Scientist: The starting design is a nanobody against a plasmid stabilization protein from Actinomycetes, possibly just one domain of it.

The target sequence is MSDWTWEYLPDAENVVGGLDPQIKHDVERLAQRLADAAAVKYLGDPPIHESGVSRLLDHAEGRLIVWYQEHRRLTTVLIIRVQHWPESDAP

The nanobody sequence is QVQLVESGGGSVQAGGSLRLSCAASGNTSSLYVMGWFRQGPGKEREGVASIFLRSGRTYYTDSVKGRFTISQDNAKNTIYLQMNSLKPEDTAMYFCAGYAAVPLGGGYYIIPEYWGRGTQVTVSS

In silico complex, binder last:
Amino acid sequence: MSDWTWEYLPDAENVVGGLDPQIKHDVERLAQRLADAAAVKYLGDPPIHESGVSRLLDHAEGRLIVWYQEHRRLTTVLIIRVQHWPESDAP
Amino acid sequence: QVQLVESGGGSVQAGGSLRLSCAASGNTSSLYVMGWFRQGPGKEREGVASIFLRSGRTYYTDSVKGRFTISQDNAKNTIYLQMNSLKPEDTAMYFCAGYAAVPLGGGYYIIPEYWGRGTQVTVSS
């Protein structure tokens, strides 16, 4: 079984250190959903080629935007940058 | 540039233990993940265990959970794989891998991949 996981790159302090705990929790739930989506996206793919890292991807949801990369050999979503809009006018 | 050197392979009887080491040298400050892969006779190379060097989080393939433990020595740029309760199906060439994160402009990373030469583990019945 090769479930995908996620990690902050370079670390949690640099990526989400300034955010409220609830927002950090929302990021981590989203990160797990991105990892689950990557597992489906790459299901049954042959062994990885020379490059196993995607270009920069983003996902916007509510008052969050997350920038990430997918690492196929490590089966890991790398969360690189997060931005949160504190205002209540998000869609 | 990063160099990886494995050690600790050998032959043991089933139920035995071995400890693999992988020492990293060179530009090691850019490494964020190290881990172990293995390739058995007639099989594809597979991931065994990995450790994220800053967070300390570890990952294991299902077939080794509870038997193998990956760890790091922060001061020596070295990871270890403690392999207990070894089985004949663990017989393989074990490779150390390292992944660096090199930032590019535009907010993403290149992730260079480094490999050691491998160390043989043979488990007899």

How does it sit?

Colleague: Numbering sequentially along each chain, CDR1 touches target Leu9, Leu74 and Leu78, while CDR2 forms salt bridges with target Glu7 and Asp11. CDR3 stretches from target Leu9 and Ile80 to His71 and Arg73, which framework Phe37 and Trp115 also contact. Every structure and outcome here is computed, not measured.

Scientist: What about valine 33 to leucine, serine 55 to threonine and glutamate 113 to tryptophan?

Colleague: Val33 touches target Leu74, Ser55 hydrogen-bonds to target Glu7, and Glu113 pairs with target Arg73. This design ranks far worse, with no reliable pose. Losing the salt bridge may contribute, but the replacements cannot be separated.

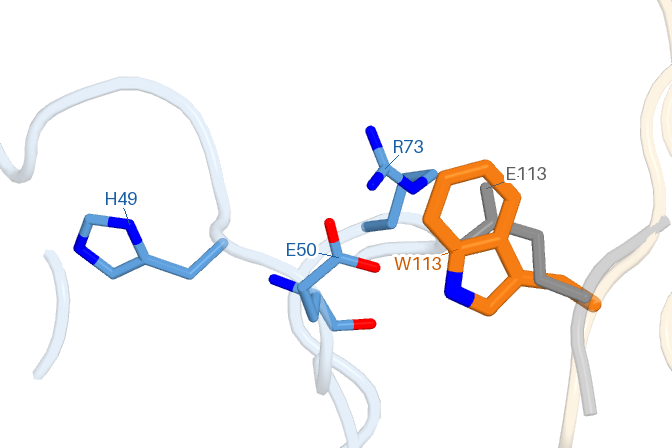
Glutamate 113 to tryptophan, overlaid on the baseline pose near target Arg73, with the old side chain gray, the new orange and target residues blue. Throughout, dashed lines are the polar contacts of just the one model drawn; the text follows the consensus of the predictions, so the two can differ.

Scientist: And tyrosine 99 to serine with glycine 107 to valine?

Colleague: In CDR3, Tyr99 lies against target His71, Arg73 and Leu74, while Gly107 grazes target Leu56 and Ile80. The pair is predicted to destabilize the complex greatly, leaving its arrangement uncertain. Serine probably cannot cover the ring's surface, and valine may restrict the loop.

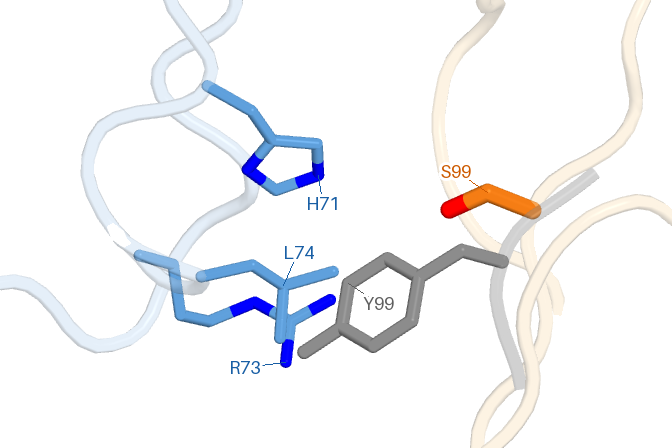
Tyrosine 99 to serine, with target His71, Arg73 and Leu74.

Scientist: How does arginine 54 to glycine fare with isoleucine 111 to valine?

Colleague: Arg54 contacts target Pro10 and pairs with Asp11; Ile111 meets target Val53 and His71. It ranks far worse, without a dependable pose. Both side chains shrink, so lost packing is plausible.

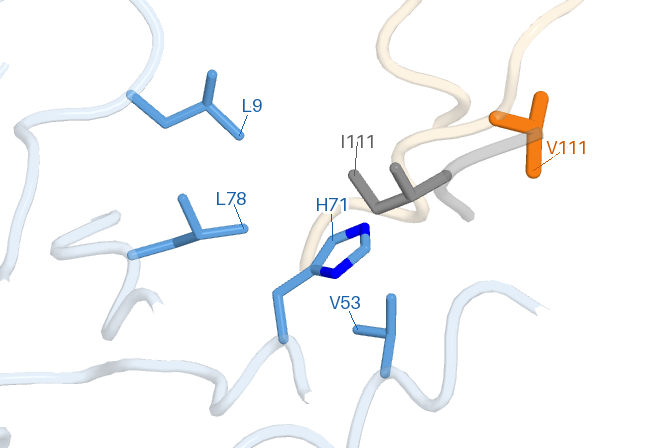
Isoleucine 111 to valine, with target Leu9, Val53, His71 and Leu78.

Scientist: Suppose isoleucine 111 to valine comes with serine 55 to tryptophan and glycine 107 to aspartate?

Colleague: Besides Ile111's packing, that involves Ser55's bond to target Glu7 and Gly107's light touch on target Leu56 and Ile80. The design falls far below the baseline, and its placement is unclear. Tryptophan lacks serine's small hydroxyl, though any of the three could be responsible.

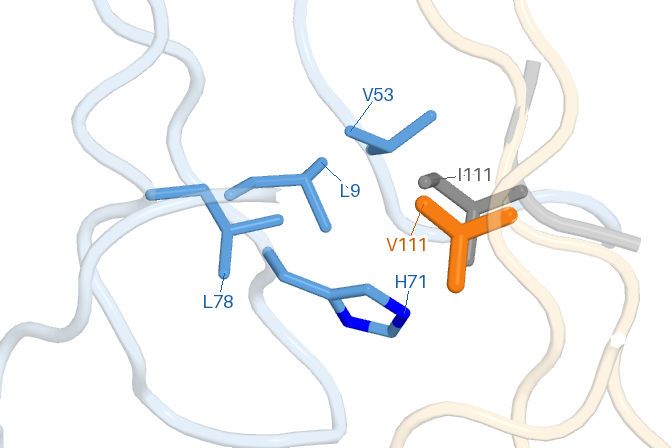
Isoleucine 111 to valine, beside target Val53 and His71.

Scientist: What of valine 33 to glutamate, arginine 57 to leucine and glycine 107 to methionine?

Colleague: Val33 meets target Leu74, Arg57 pairs with target Glu7, and Gly107 skims target Leu56 and Ile80. Strong destabilization is predicted, and no clear pose emerges. A charge against leucine may be costly, as may bulk at 107.

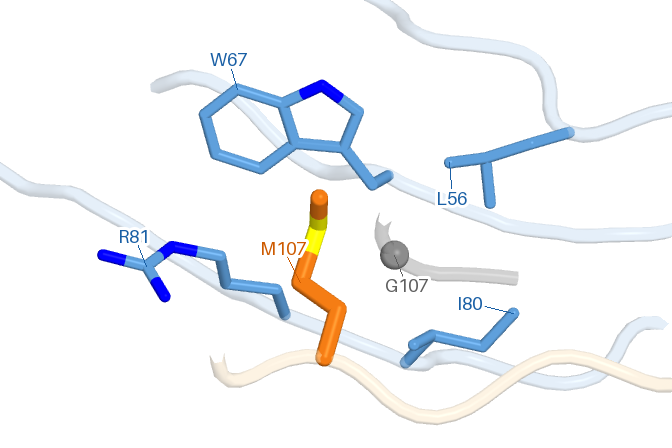
Glycine 107 to methionine, with target Leu56, Trp67, Ile80 and Arg81.

Scientist: Take valine 102 to proline, tyrosine 108 to leucine and tyrosine 109 to alanine.

Colleague: Val102 has no lasting target contact, and Tyr108 touches target Leu56 and Gln69. Tyr109 rests on target Leu9 and Ile80, with a backbone hydrogen bond to Gln69. This ranks far worse and cannot be placed reliably. Alanine presumably leaves hydrophobic surface uncovered, while proline could reshape CDR3.

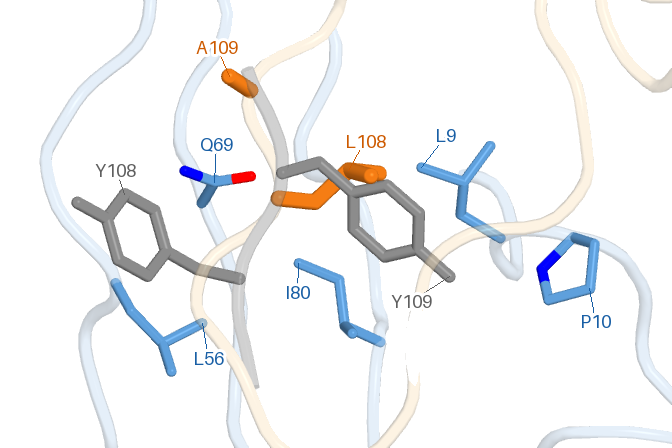
Tyrosine 109 to alanine and tyrosine 108 to leucine, with target Leu9, Leu56, Gln69 and Ile80.

Scientist: And tyrosine 99 to arginine with tyrosine 108 to aspartate?

Colleague: Tyr99 covers target His71, Arg73 and Leu74; Tyr108 meets target Leu56 and Gln69. The ranking is far worse, with the pose unresolved. One possibility is repulsion between the new arginine and target Arg73.

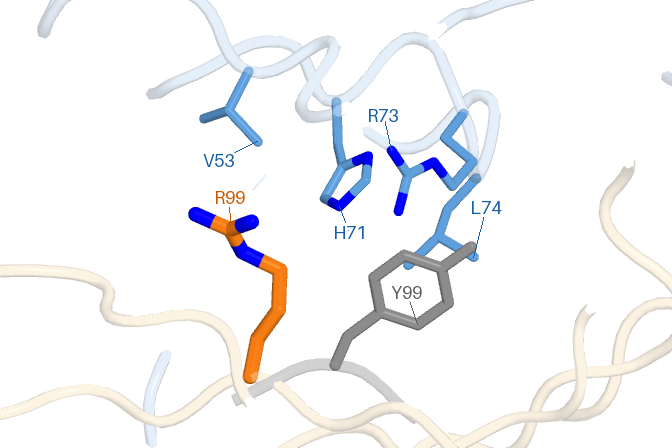
Tyrosine 99 to arginine, with target Val53, His71, Arg73 and Leu74.

Scientist: What if arginine 54 to isoleucine accompanies tyrosine 108 to aspartate?

Colleague: Arg54 touches target Pro10 and pairs with Asp11, and Tyr108 contacts target Leu56 and Gln69. This design ranks better and becomes the baseline. Ile54 packs against target Pro10 and Asp11 without a salt bridge, while Asp108 keeps only the Leu56 contact. Binder Tyr32 gains a hydrogen bond to the backbone of target Tyr8, and binder Ala101 loses target Leu9. Packing may suffice at 54, though neither replacement earns the credit alone. Since Asp108 is tolerated here, Arg99 looks the likelier problem in the previous design.

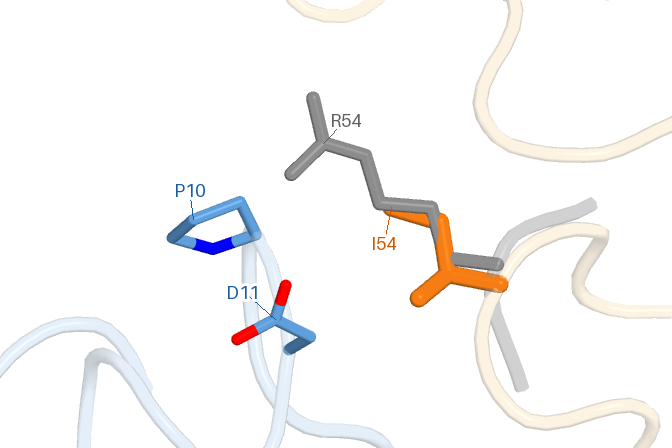
Arginine 54 to isoleucine, with target Pro10 and Asp11.

Scientist: From there, what about tyrosine 32 to asparagine, arginine 57 to glycine and isoleucine 111 to leucine?

Colleague: Tyr32 bonds to target Tyr8's backbone and touches Leu9, Pro10 and Leu78. Arg57 pairs with target Glu7, and Ile111 meets target Val53 and His71. Together the replacements are predicted to stabilize the complex, so all three enter the baseline.

Asn32 keeps target Leu9 and hydrogen-bonds to Pro10's backbone, Gly57 only brushes target Glu7, and Leu111 contacts target His71 and Leu78. Binder Phe52 gains target Leu78, binder Tyr59 gains target Glu7, and binder Ala101 regains target Leu9. Smaller residues at 32 and 57 may let their neighbors settle closer, offsetting the lost salt bridge.

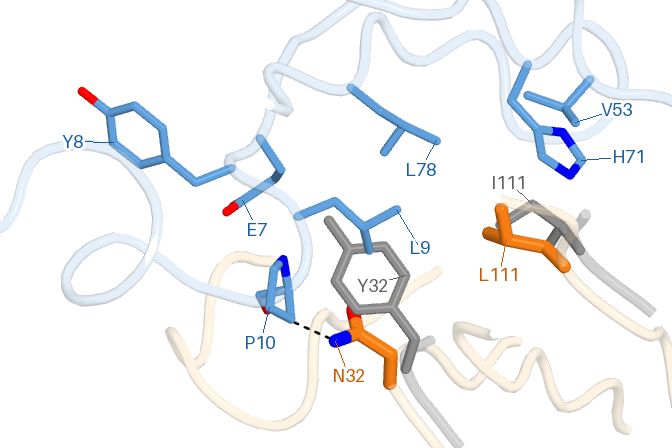
Isoleucine 111 to leucine and tyrosine 32 to asparagine, with target Leu9, Pro10, His71 and Leu78.

Scientist: How about tyrosine 59 to phenylalanine, tyrosine 109 to leucine and leucine 111 to histidine?

Colleague: Tyr59 touches target Thr5 and hydrogen-bonds to Glu7. Tyr109 covers target Leu9 and Ile80, and Leu111 target His71 and Leu78. It ranks far worse, with no trustworthy pose. Removing Tyr59's hydroxyl could matter, as could disturbing both hydrophobic contacts.

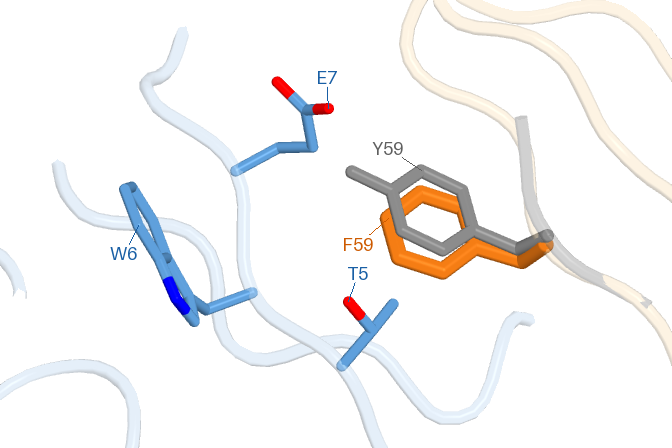
Tyrosine 59 to phenylalanine, overlaid on the baseline pose near target Thr5, Trp6 and Glu7.

Scientist: And tyrosine 59 to serine, aspartate 108 to serine and isoleucine 110 to glutamate?

Colleague: Tyr59 engages target Thr5 and Glu7, Asp108 touches target Leu56, and Ile110 makes no steady target contact. The complex is predicted to be greatly destabilized, its geometry uncertain. Serine at 59 has a hydroxyl but probably lacks the reach.

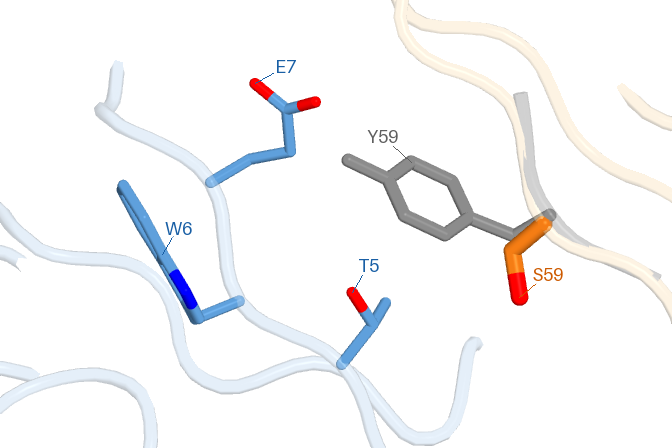
Tyrosine 59 to serine, overlaid on the baseline pose near target Thr5, Trp6 and Glu7.

Scientist: What does phenylalanine 52 to leucine do with aspartate 108 to glutamate?

Colleague: Phe52 spans target Glu7, Thr76 and Leu78, and Asp108 meets target Leu56. Conservative as the pair looks, it ranks far worse and yields no dependable pose. A flat ring may suit those strands better than leucine.

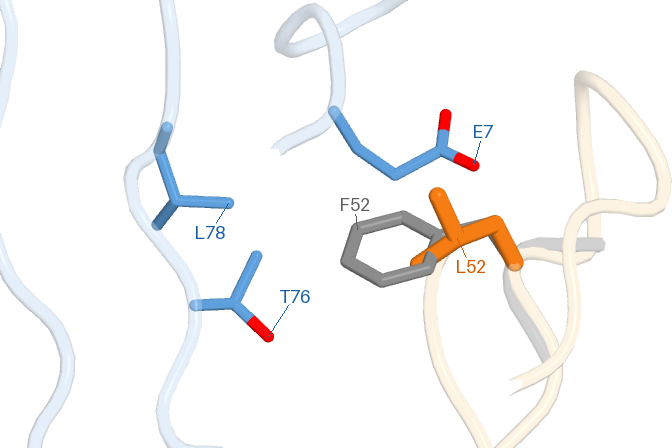
Phenylalanine 52 to leucine, overlaid on the baseline pose near target Glu7, Thr76 and Leu78.

Scientist: Consider tyrosine 99 to aspartate with glycine 107 to serine.

Colleague: Tyr99 now rests on target His71 and Leu74, while Gly107 grazes target Leu56 and Ile80. This ranks far below the baseline, with no settled placement. Any attraction to target Arg73 apparently fails to offset losing the ring, the glycine or both.

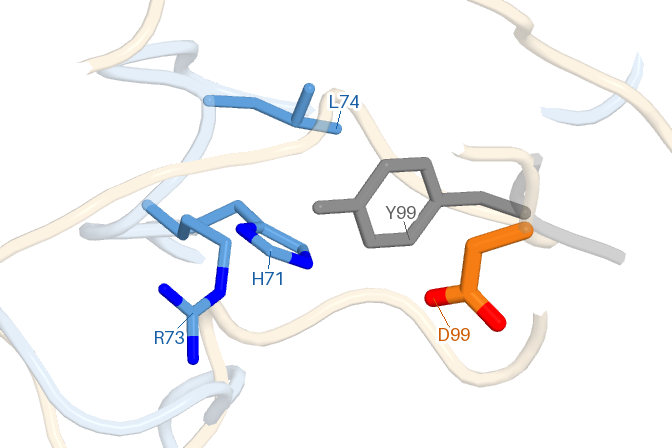
Tyrosine 99 to aspartate, overlaid on the baseline pose near target His71, Arg73 and Leu74.

Scientist: And phenylalanine 52 to tyrosine, isoleucine 54 to valine and leucine 111 to phenylalanine?

Colleague: Phe52 contacts target Glu7, Thr76 and Leu78, Ile54 target Asp11, and Leu111 target His71 and Leu78. The prediction is strong destabilization and an unclear pose. Enlarging both residues beside target Leu78 might crowd it.

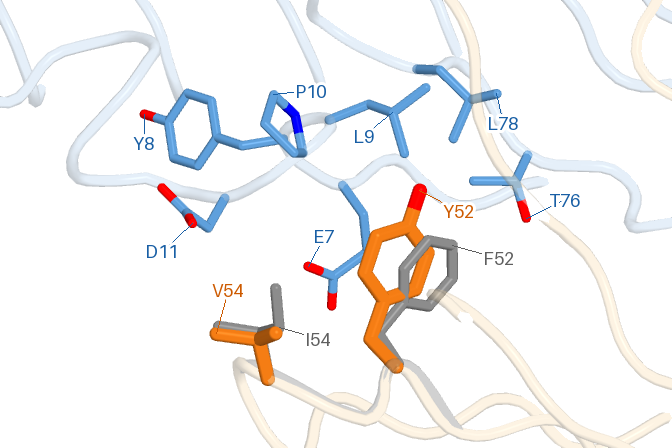
Phenylalanine 52 to tyrosine and isoleucine 54 to valine, overlaid on the baseline pose near target Glu7, Asp11, Thr76 and Leu78.

Scientist: What about tyrosine 99 to aspartate, aspartate 108 to arginine and tyrosine 109 to serine?

Colleague: Tyr99 covers target His71 and Leu74, Asp108 target Leu56, and Tyr109 target Leu9 and Ile80. The design ranks far worse and lacks a reliable pose. Stripping two rings from CDR3 likely sacrifices much of its packing.

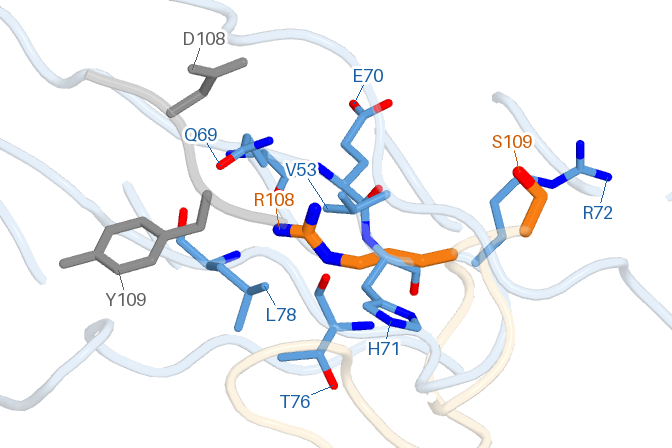
Aspartate 108 to arginine and tyrosine 109 to serine, overlaid on the baseline pose near target Gln69, His71 and Leu78.

Scientist: And tyrosine 99 to serine with leucine 111 to isoleucine?

Colleague: Both residues touch target His71, with Tyr99 also on Leu74 and Leu111 on Leu78. This ranks far worse, its pose undetermined. Earlier baselines tolerate Ile111, so suspicion falls mainly on losing Tyr99.

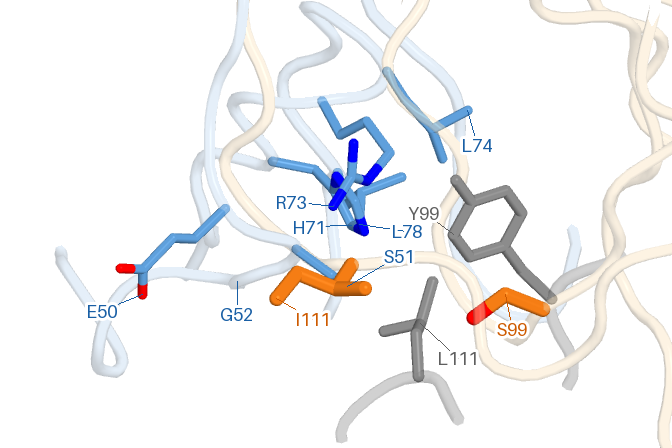
Leucine 111 to isoleucine and tyrosine 99 to serine, overlaid on the baseline pose near target His71, Arg73, Leu74 and Leu78.

Scientist: Which design leads overall?

Colleague: The one carrying Asn32, Ile54, Gly57, Asp108 and Leu111. It ranks far better than the start, with moderate confidence in its predicted interface.

Its sequence is QVQLVESGGGSVQAGGSLRLSCAASGNTSSLNVMGWFRQGPGKEREGVASIFLISGGTYYTDSVKGRFTISQDNAKNTIYLQMNSLKPEDTAMYFCAGYAAVPLGGGDYILPEYWGRGTQVTVSS

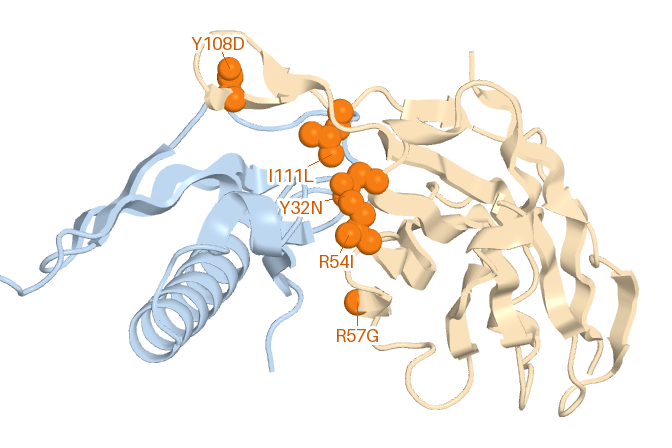
The whole final complex, target pale blue and binder pale orange, with side chains that differ from the start as orange spheres.

Scientist: So what does this target want?

Colleague: The predictions favor aromatic and hydrophobic cover: binder Tyr99 on target His71 and Leu74, Tyr109 on target Leu9 and Ile80, and Phe52 and Leu111 around target Leu78. They favor hydrogen bonds from binder Ser55 and Tyr59 to target Glu7, and from Asn32 to target Pro10's backbone. Binder Glu113 supplies a negative partner for target Arg73, although framework Arg45 leaves a like charge nearby.

The salt bridges from binder positions 54 and 57 appear dispensable, with isoleucine and glycine serving there, and aspartate can replace the ring at 108. The predictions discourage small or charged residues at 99, smaller ones at 109, and replacing Gly107 or Phe52. Because replacements always come in groups, each preference remains an inference.